# Reading replacements in a nanobody against an AraC-family regulator

The target is an AraC-family transcriptional regulator from Vibrio ishigakensis, possibly just one domain of it. The binding site is mostly helical, with a short loop between helices, and offers both hydrophobic and polar side chains.

Target sequence: MVSNLIKESLEIGFLDRVINFIESKLESEISLPMLSQYLGVSESTVKRKLASEKHTFSELVRDKRVSRGATLLRAGRTPITQIADACGYKTAAHFSAAFKSVYGCTPKTFRRERRQP

Starting nanobody (VHH): QVQLQESGGGSVQAGGSLTLSCAASGYTSSINIMGWFRQAPGKENEGVAAIKIRGGTTTYADSVKGRFTISRDNAKDTVYLRMNSLKPEDTAIYYCASATIDSDTGEASYYWGQGTQVTVSS

Here is the predicted structure of the unmutated complex.
Amino acid sequence: MVSNLIKESLEIGFLDRVINFIESKLESEISLPMLSQYLGVSESTVKRKLASEKHTFSELVRDKRVSRGATLLRAGRTPITQIADACGYKTAAHFSAAFKSVYGCTPKTFRRERRQP
Amino acid sequence: QVQLQESGGGSVQAGGSLTLSCAASGYTSSINIMGWFRQAPGKENEGVAAIKIRGGTTTYADSVKGRFTISRDNAKDTVYLRMNSLKPEDTAIYYCASATIDSDTGEASYYWGQGTQVTVSS
């Protein structure tokens, strides 16, 4: 009764579930087969539903990982290699390339020019 | 499990303002949405406002749009309901609620608090 009202008032959609999955696993392997199993639907269904909302799986994963990276870069002096690892990248080079593709500059440049107050 | 604790309720004259707070504890990292619902004496429960933790998207019941604002503190697991231009019909018990998503199964779970009384007198 009360829980049904709450379910109607606090709607959880497809994209909410995808983002929650990705963010819970940022430090580790994230793959489309894993997401497909988590959602209980085929990979093609996942791709189709994401595309209908103008997203791709790989772009969502990259965007969330580099966003976490930006937060860590603003927060302090943690070495770039450790930040890359905390964001699920195997190397600082891979992290830097992904970061640059989203932010337009390297992590090193970002930290130097956008220091946290 | 998630526990929710409301505060900030009380009595106020029509036209006045109150701000409610809801502090979450427990497995708060799994919280996806937080919101408020209310129950007036002799009436059914109604949803009031909700905010998605990721992205900050807000929704409101038509009866409170323009008067109530839901917000949250990203550094704390706390949401607020700022209630302005209060009317006697806003008198109700206000409950904080949350929806979580299990990161392994994708299942949603729902939690709510004990409620806080808001009384608006004419």

Residues are numbered sequentially along each chain, not by an antibody scheme. All structures and outcomes here are computed rather than measured. Each mutant is made from the best design so far and compared with it, and every replacement is in the nanobody.

## 1. A97M

The A97M mutation is predicted to compromise affinity for the target. A97, in CDR3, packs against target I6, whereas the methionine mutant has no reliable pose. The longer side chain may crowd a spot that alanine already fits, and alanine stays.

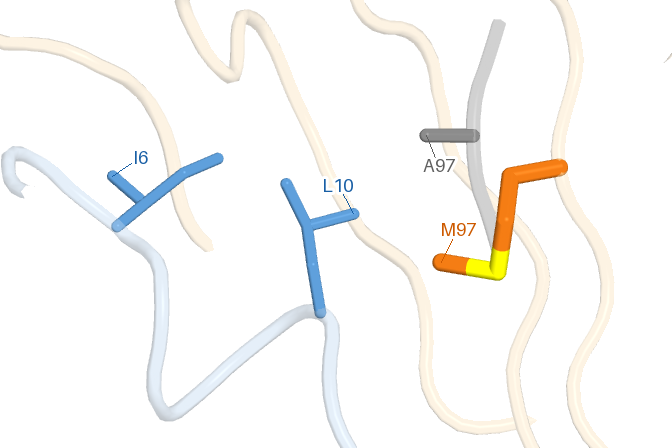
A97M near target I6 and L10, with the old side chain gray, the new one orange and target residues blue, as in all close-ups. Only one of the repeated predictions is pictured each time, with dashes for its possible hydrogen bonds; the text follows the consensus of the predictions, so the two can differ.

## 2. R54L, A99V and D102K

The modelled interface after R54L, A99V and D102K is plausibly much less stable. Beforehand, R54 in CDR2 forms a salt bridge with target E23. In CDR3, A99 packs on target L10 and I12, and the D102 backbone hydrogen-bonds to target Y38. The mutant cannot be placed with confidence, so lost charge pairing, added bulk and charge reversal all remain possible causes. None of the replacements is kept.

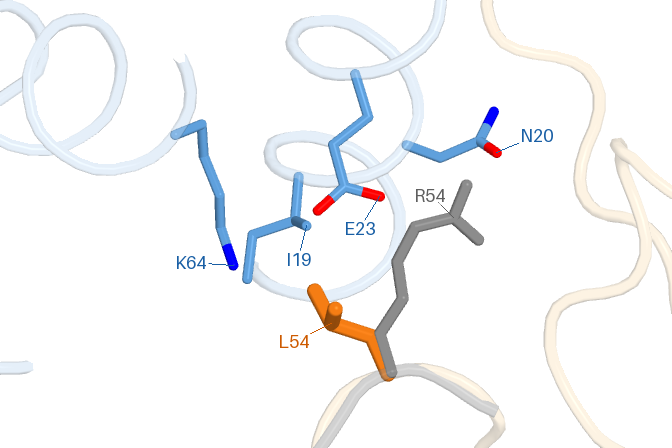
R54L laid onto the earlier design's pose, near target I19, N20, E23 and K64.

## 3. N32Y

The N32Y variant shows essentially unchanged predicted binding. N32, in CDR1, only grazes target I12, D16 and N20, while tyrosine packs on them and hydrogen-bonds to D16. Elsewhere, binder Y110 gains contact with target L10 as binder A99 loses it. Extra contacts need not add up to a better interface, and the replacement is set aside.

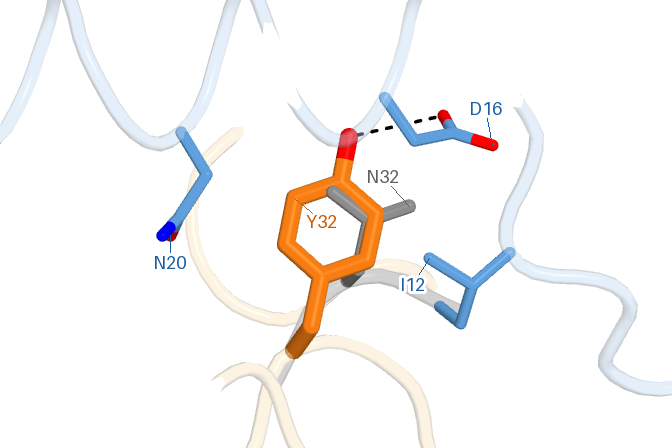
N32Y beside target I12, D16 and N20.

## 4. G106L

The G106L mutation is expected to weaken affinity. G106, in CDR3, hydrogen-bonds through its backbone to target R17. With leucine, the position of the nanobody becomes uncertain. A greasy, branched side chain may sit poorly beside the charged arginine, and it is not adopted.

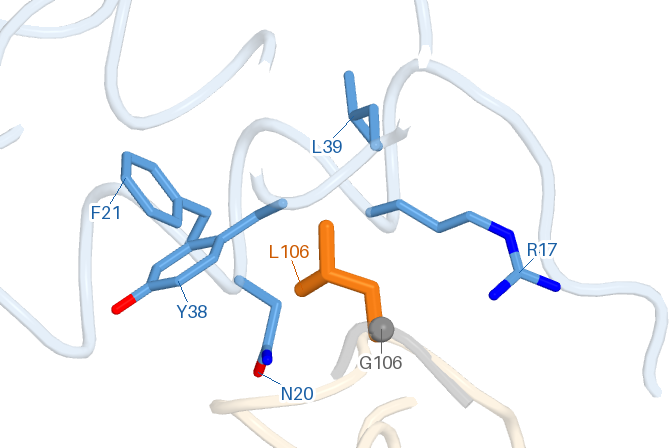
G106L among target R17, N20, F21, Y38 and L39.

## 5. G106V

After G106V, the computed interface is plausibly far less stable, and no dependable pose emerges. Valine branches right next to the backbone, so it may distort the loop geometry that supports the hydrogen bond to target R17. Like leucine, it offers the arginine no polar side chain. The starting design remains the best so far.

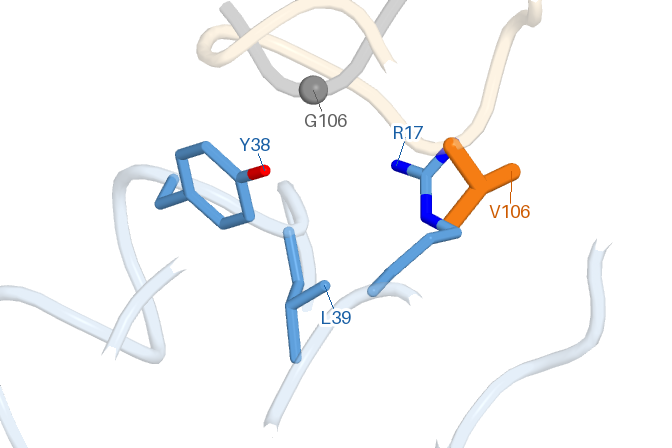
G106V laid onto the earlier design's pose, near target R17, Y38 and L39.

## 6. A97Q, S98F and I101N

The A97Q, S98F and I101N variant shows much poorer predicted binding. In the original CDR3, A97 packs on target I6, S98 skims L10, and I101 lies against I12, D16, R17 and N20. Making hydrophobic contacts polar could be costly, as could the bulky phenylalanine, but without a trustworthy pose the effects cannot be separated. The set is dropped.

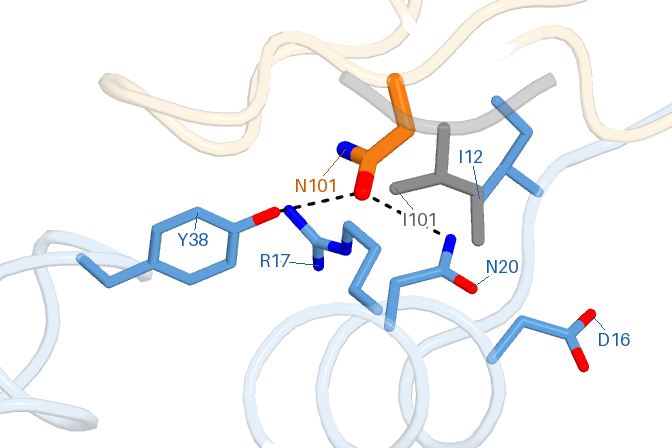
I101N near target I12, D16, R17, N20 and Y38.

## 7. R54Y, I101V and S103Y

Together, R54Y, I101V and S103Y are predicted to compromise affinity severely. They remove the charge that pairs with target E23, shorten the side chain against target I12, and put a ring where CDR3's S103 brushes target N20, F21, S24, K25 and Y38. The resulting pose is unreliable and no single replacement can be blamed. None carries forward.

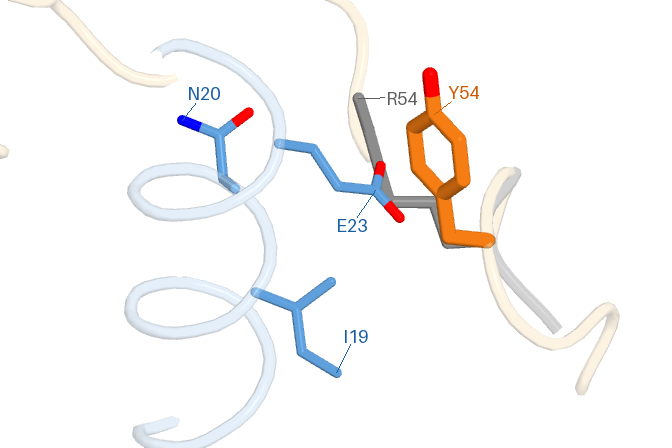
R54Y laid onto the earlier design's pose, beside target I19, N20 and E23.

## 8. G35M

The modelled interface after G35M is plausibly much less stable. G35, in CDR1, makes only glancing contact with target L10, and the mutant finds no convincing placement. The absence of a side chain here may leave room that the target leucine needs. Glycine stays.

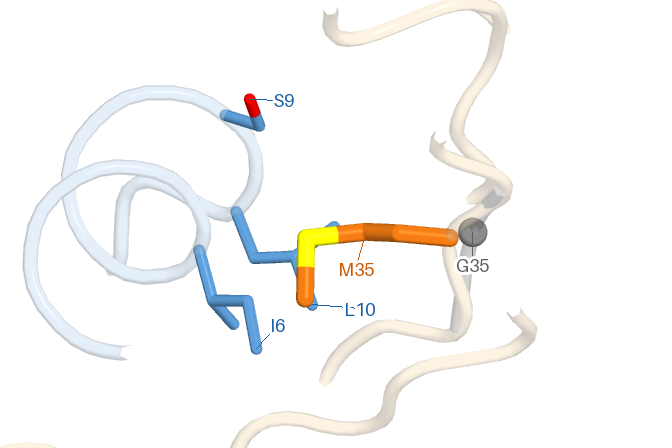
G35M laid onto the earlier design's pose, near target I6, S9 and L10.

## 9. Y110L

The Y110L variant shows far poorer computed binding. Y110, in CDR3, packs on target I6 and K7, and with leucine the complex is no longer confidently modelled. A flat ring probably covers the isoleucine and the lysine's hydrocarbon stem in a way leucine cannot. Tyrosine is retained.

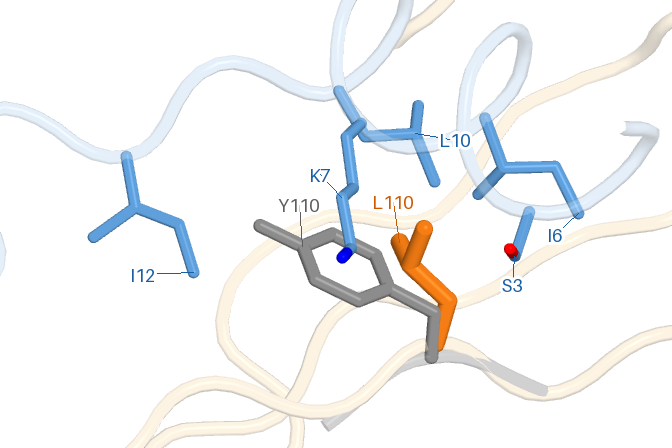
Y110L laid onto the earlier design's pose, among target S3, I6, K7, L10 and I12.

## 10. G106N

The G106N mutation is predicted to boost affinity. Asparagine keeps the backbone hydrogen bond to target R17, adds another through its side chain, and packs on target R17 and Y38. There is evidently room for a side chain here, and the contrast with leucine and valine suggests that it should be able to accept a hydrogen bond. This mutant becomes the best design so far.

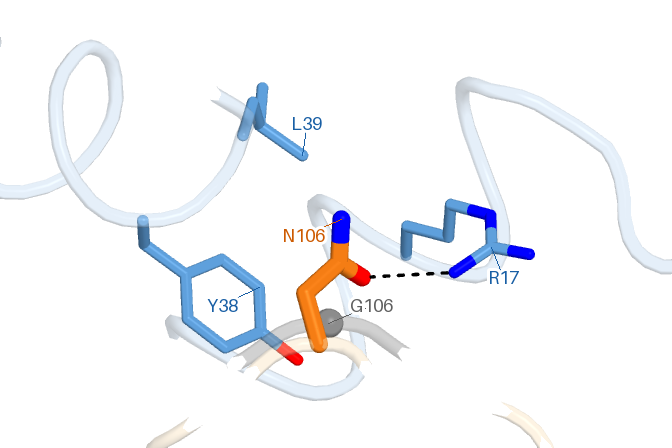
G106N beside target R17, Y38 and L39.

## 11. N32V

With N32V, the computed interface is plausibly more stable. Asparagine hardly reaches target N20, whereas valine packs on both I12 and N20, although binder I101 loses its packing on target D16. Since tyrosine brought no gain on the earlier design, a compact hydrophobic group may be the better match for I12. The replacement is carried forward with G106N.

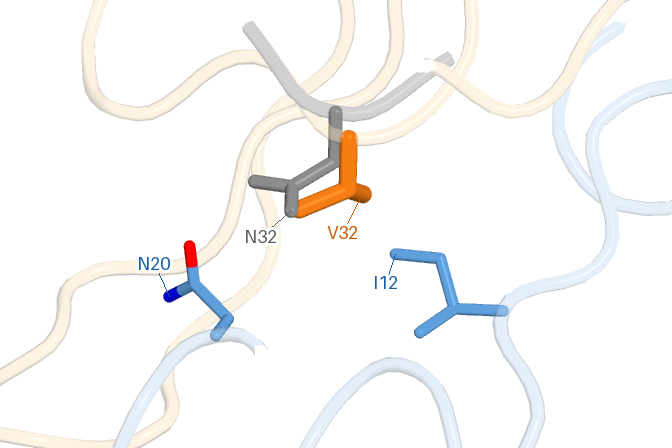
N32V beside target I12 and N20.

## 12. A97L

The A97L variant shows poorer predicted binding. Leucine keeps alanine's contact with target I6 and also reaches L10. However, framework N45 loses its packing on target L5, and binder I101 loses a backbone hydrogen bond to target N20. The added bulk may shift the partners out of register, which would also fit the methionine result. Alanine stays.

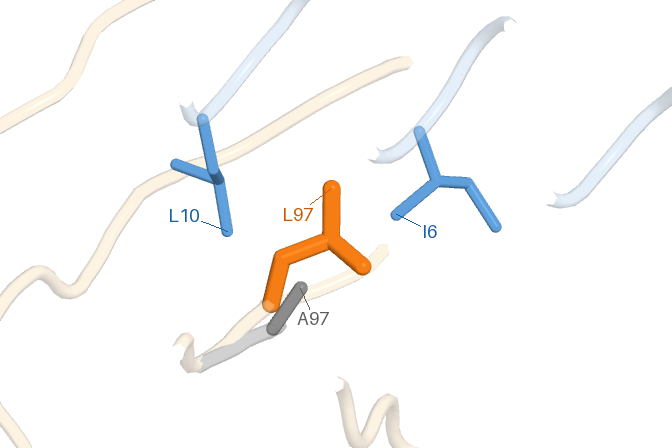
A97L beside target I6 and L10.

## 13. A97G, S98Y and S103W

Combining A97G, S98Y and S103W is expected to reduce affinity sharply. Glycine gives up the packing on target I6, and the rings add little: Y98 merely brushes target L10, and W103 skims N20, S24 and Y38. A salt bridge between binder D104 and target K25 also disappears. These losses may explain the decline, though no replacement is isolated. The set is discarded.

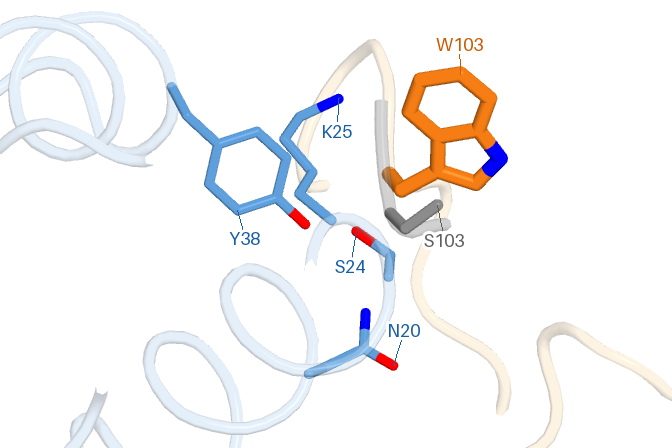
S103W near target N20, S24, K25 and Y38.

## 14. G35L, N106E and Y110Q

After G35L, N106E and Y110Q, the modelled interface is plausibly far less stable. The replacements add bulk near target L10, alter the residue bonded to target R17, and remove the ring lying on target I6, K7 and I12. No credible pose results. Glutamate could in principle pair with arginine, but it cannot be judged in this company. Nothing is kept.

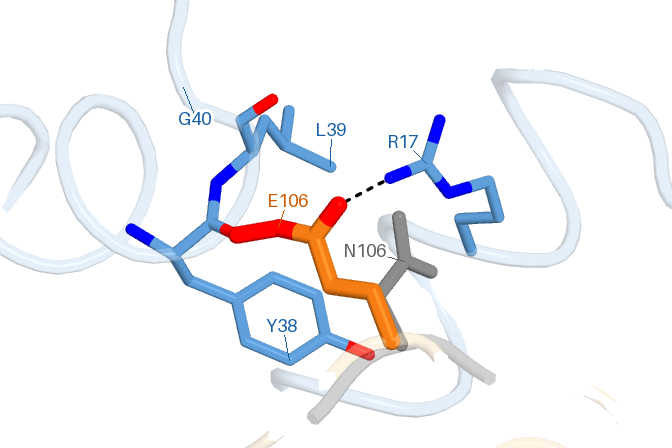
N106E near target R17, Y38, L39 and G40.

## 15. A108W

The A108W variant shows much poorer computed binding. A108, in CDR3, lies at the edge of contact with target I12 and R17, and tryptophan leaves the pose unresolved. A light contact does not guarantee free space, and the large ring may clash or reshape the loop. Alanine remains.

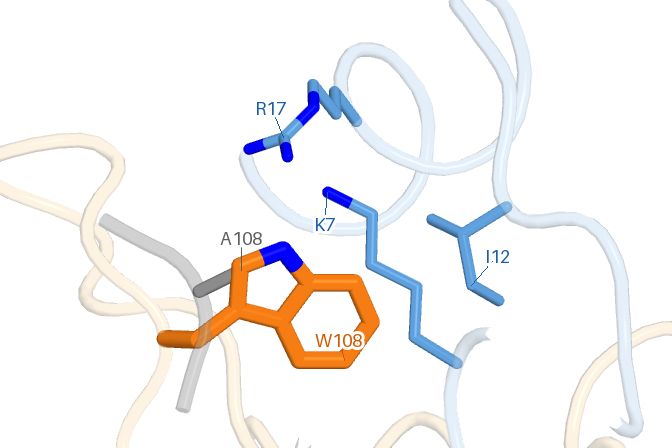
A108W near target K7, I12 and R17.

## 16. R54G, G55T and I101V

The R54G, G55T and I101V mutations are predicted to boost affinity. Position 54 trades packing on target I19 and E23, and the E23 salt bridge, for a backbone hydrogen bond to target K64. Its CDR2 neighbor, previously without a steady contact, now packs on target L15 as T55. V101 keeps the contact with target I12 and the backbone bond to N20, but no longer packs on R17 or N20.

Binder K52 also gains a hydrogen bond to the target E11 backbone, and binder N106 gains one to target Y38. CDR2 may be settling into a closer fit, though the credit belongs to the whole set. This becomes the best design so far.

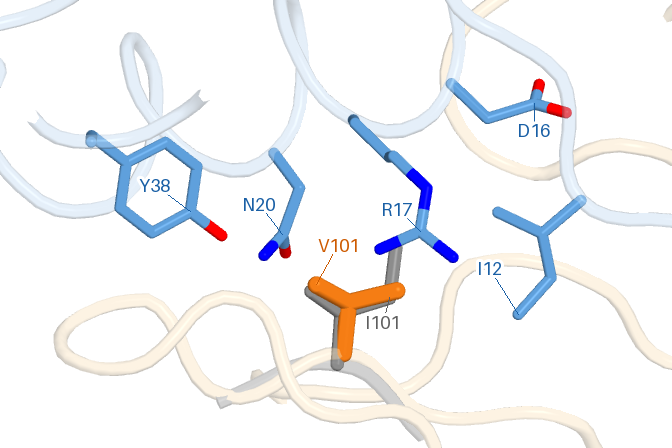
I101V among target I12, D16, R17, N20 and Y38.

## 17. D104Y

The computed interface after D104Y is plausibly as stable as before. D104, in CDR3, forms a salt bridge with target K25, while tyrosine only grazes K25 and Y38. The bridge may contribute little, as is common for charge pairs exposed to water. With no gain, aspartate stays.

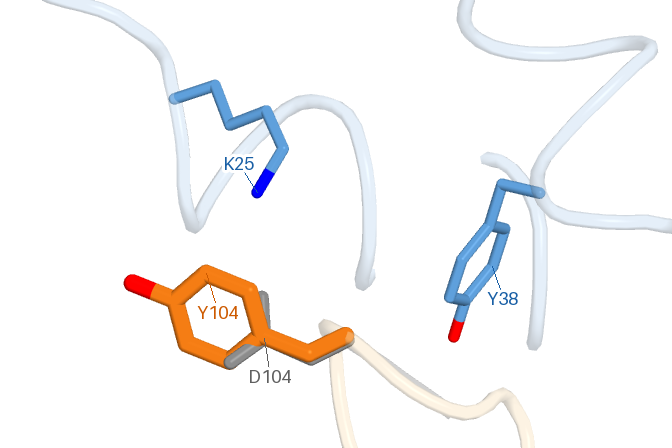
D104Y beside target K25 and Y38.

## 18. Y110F

The Y110F variant shows about the same predicted binding. Phenylalanine packs on target I6, K7 and I12 just as tyrosine does, and binder V101 picks up contact with target R17. Taken with the leucine result, this suggests that the ring matters and the hydroxyl does not. The best design so far keeps tyrosine.

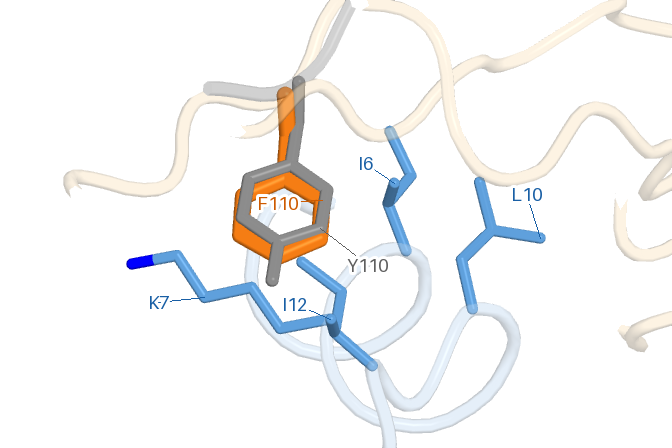
Y110F among target I6, K7, L10 and I12.

## 19. I33W, D102S and Y110G

The I33W, D102S and Y110G mutations are expected to compromise affinity greatly. In CDR1, W33 keeps isoleucine's packing on target L10 and bonds to its backbone, but loses I12. S102 preserves the backbone bond to target Y38, while G110 holds no steady contact.

Binder V101 gains target R17, but binder A97, A99 and D104 lose target I6, L10 and K25, respectively. Eroded hydrophobic packing is a likely cause, although it cannot be pinned on one replacement. The set is not adopted.

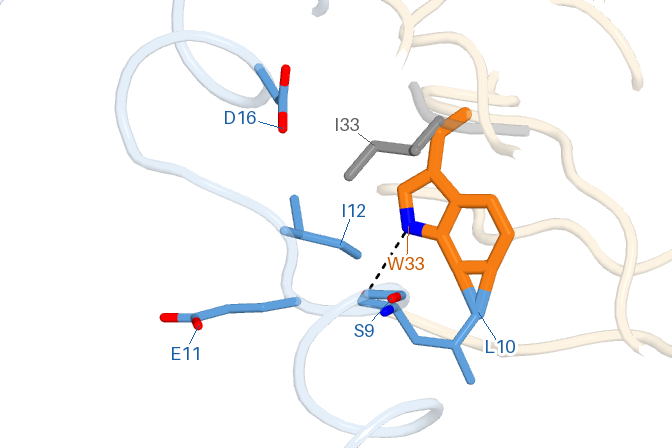
I33W near target S9, L10, E11, I12 and D16.

## The best design

The overall best is mutant 16, which carries N32V, R54G, G55T, I101V and G106N. Its interface is confidently modelled, and it is predicted to bind far better than the starting nanobody.

Final sequence: QVQLQESGGGSVQAGGSLTLSCAASGYTSSIVIMGWFRQAPGKENEGVAAIKIGTGTTTYADSVKGRFTISRDNAKDTVYLRMNSLKPEDTAIYYCASATVDSDTNEASYYWGQGTQVTVSS

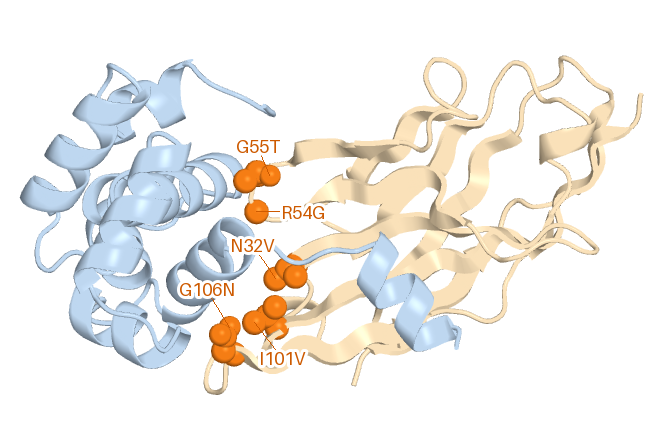
The whole final complex, with the target pale blue, the binder pale orange and side chains that differ from the start as orange spheres.

## What this target wants

The predictions favor close hydrophobic cover of target V2, L5, I6, L10 and I12. Framework F37 and W112 cover the start of that helix, while compact V32, I33, A99 and V101 gather around L10 and I12. Position 97 does best as alanine among the residues tried, and position 110 favors an aromatic ring, either tyrosine or phenylalanine.

Around this patch, the models favor well-placed polar partners: asparagine at binder position 106 for target R17 and Y38, K52 for target D16 and the E11 backbone, and backbone hydrogen bonds from positions 101 and 102. G54 and T55 are supported only as a set with V101. The salt bridges to target E23 and K25 appear dispensable in the settings where designs held up without them.

The predictions argue against bulk at binder positions 35, 97 and 108, branched hydrophobic residues at 106, and loss of the ring at 110. Throughout, they favor side chains that add contact while leaving the surrounding fit intact.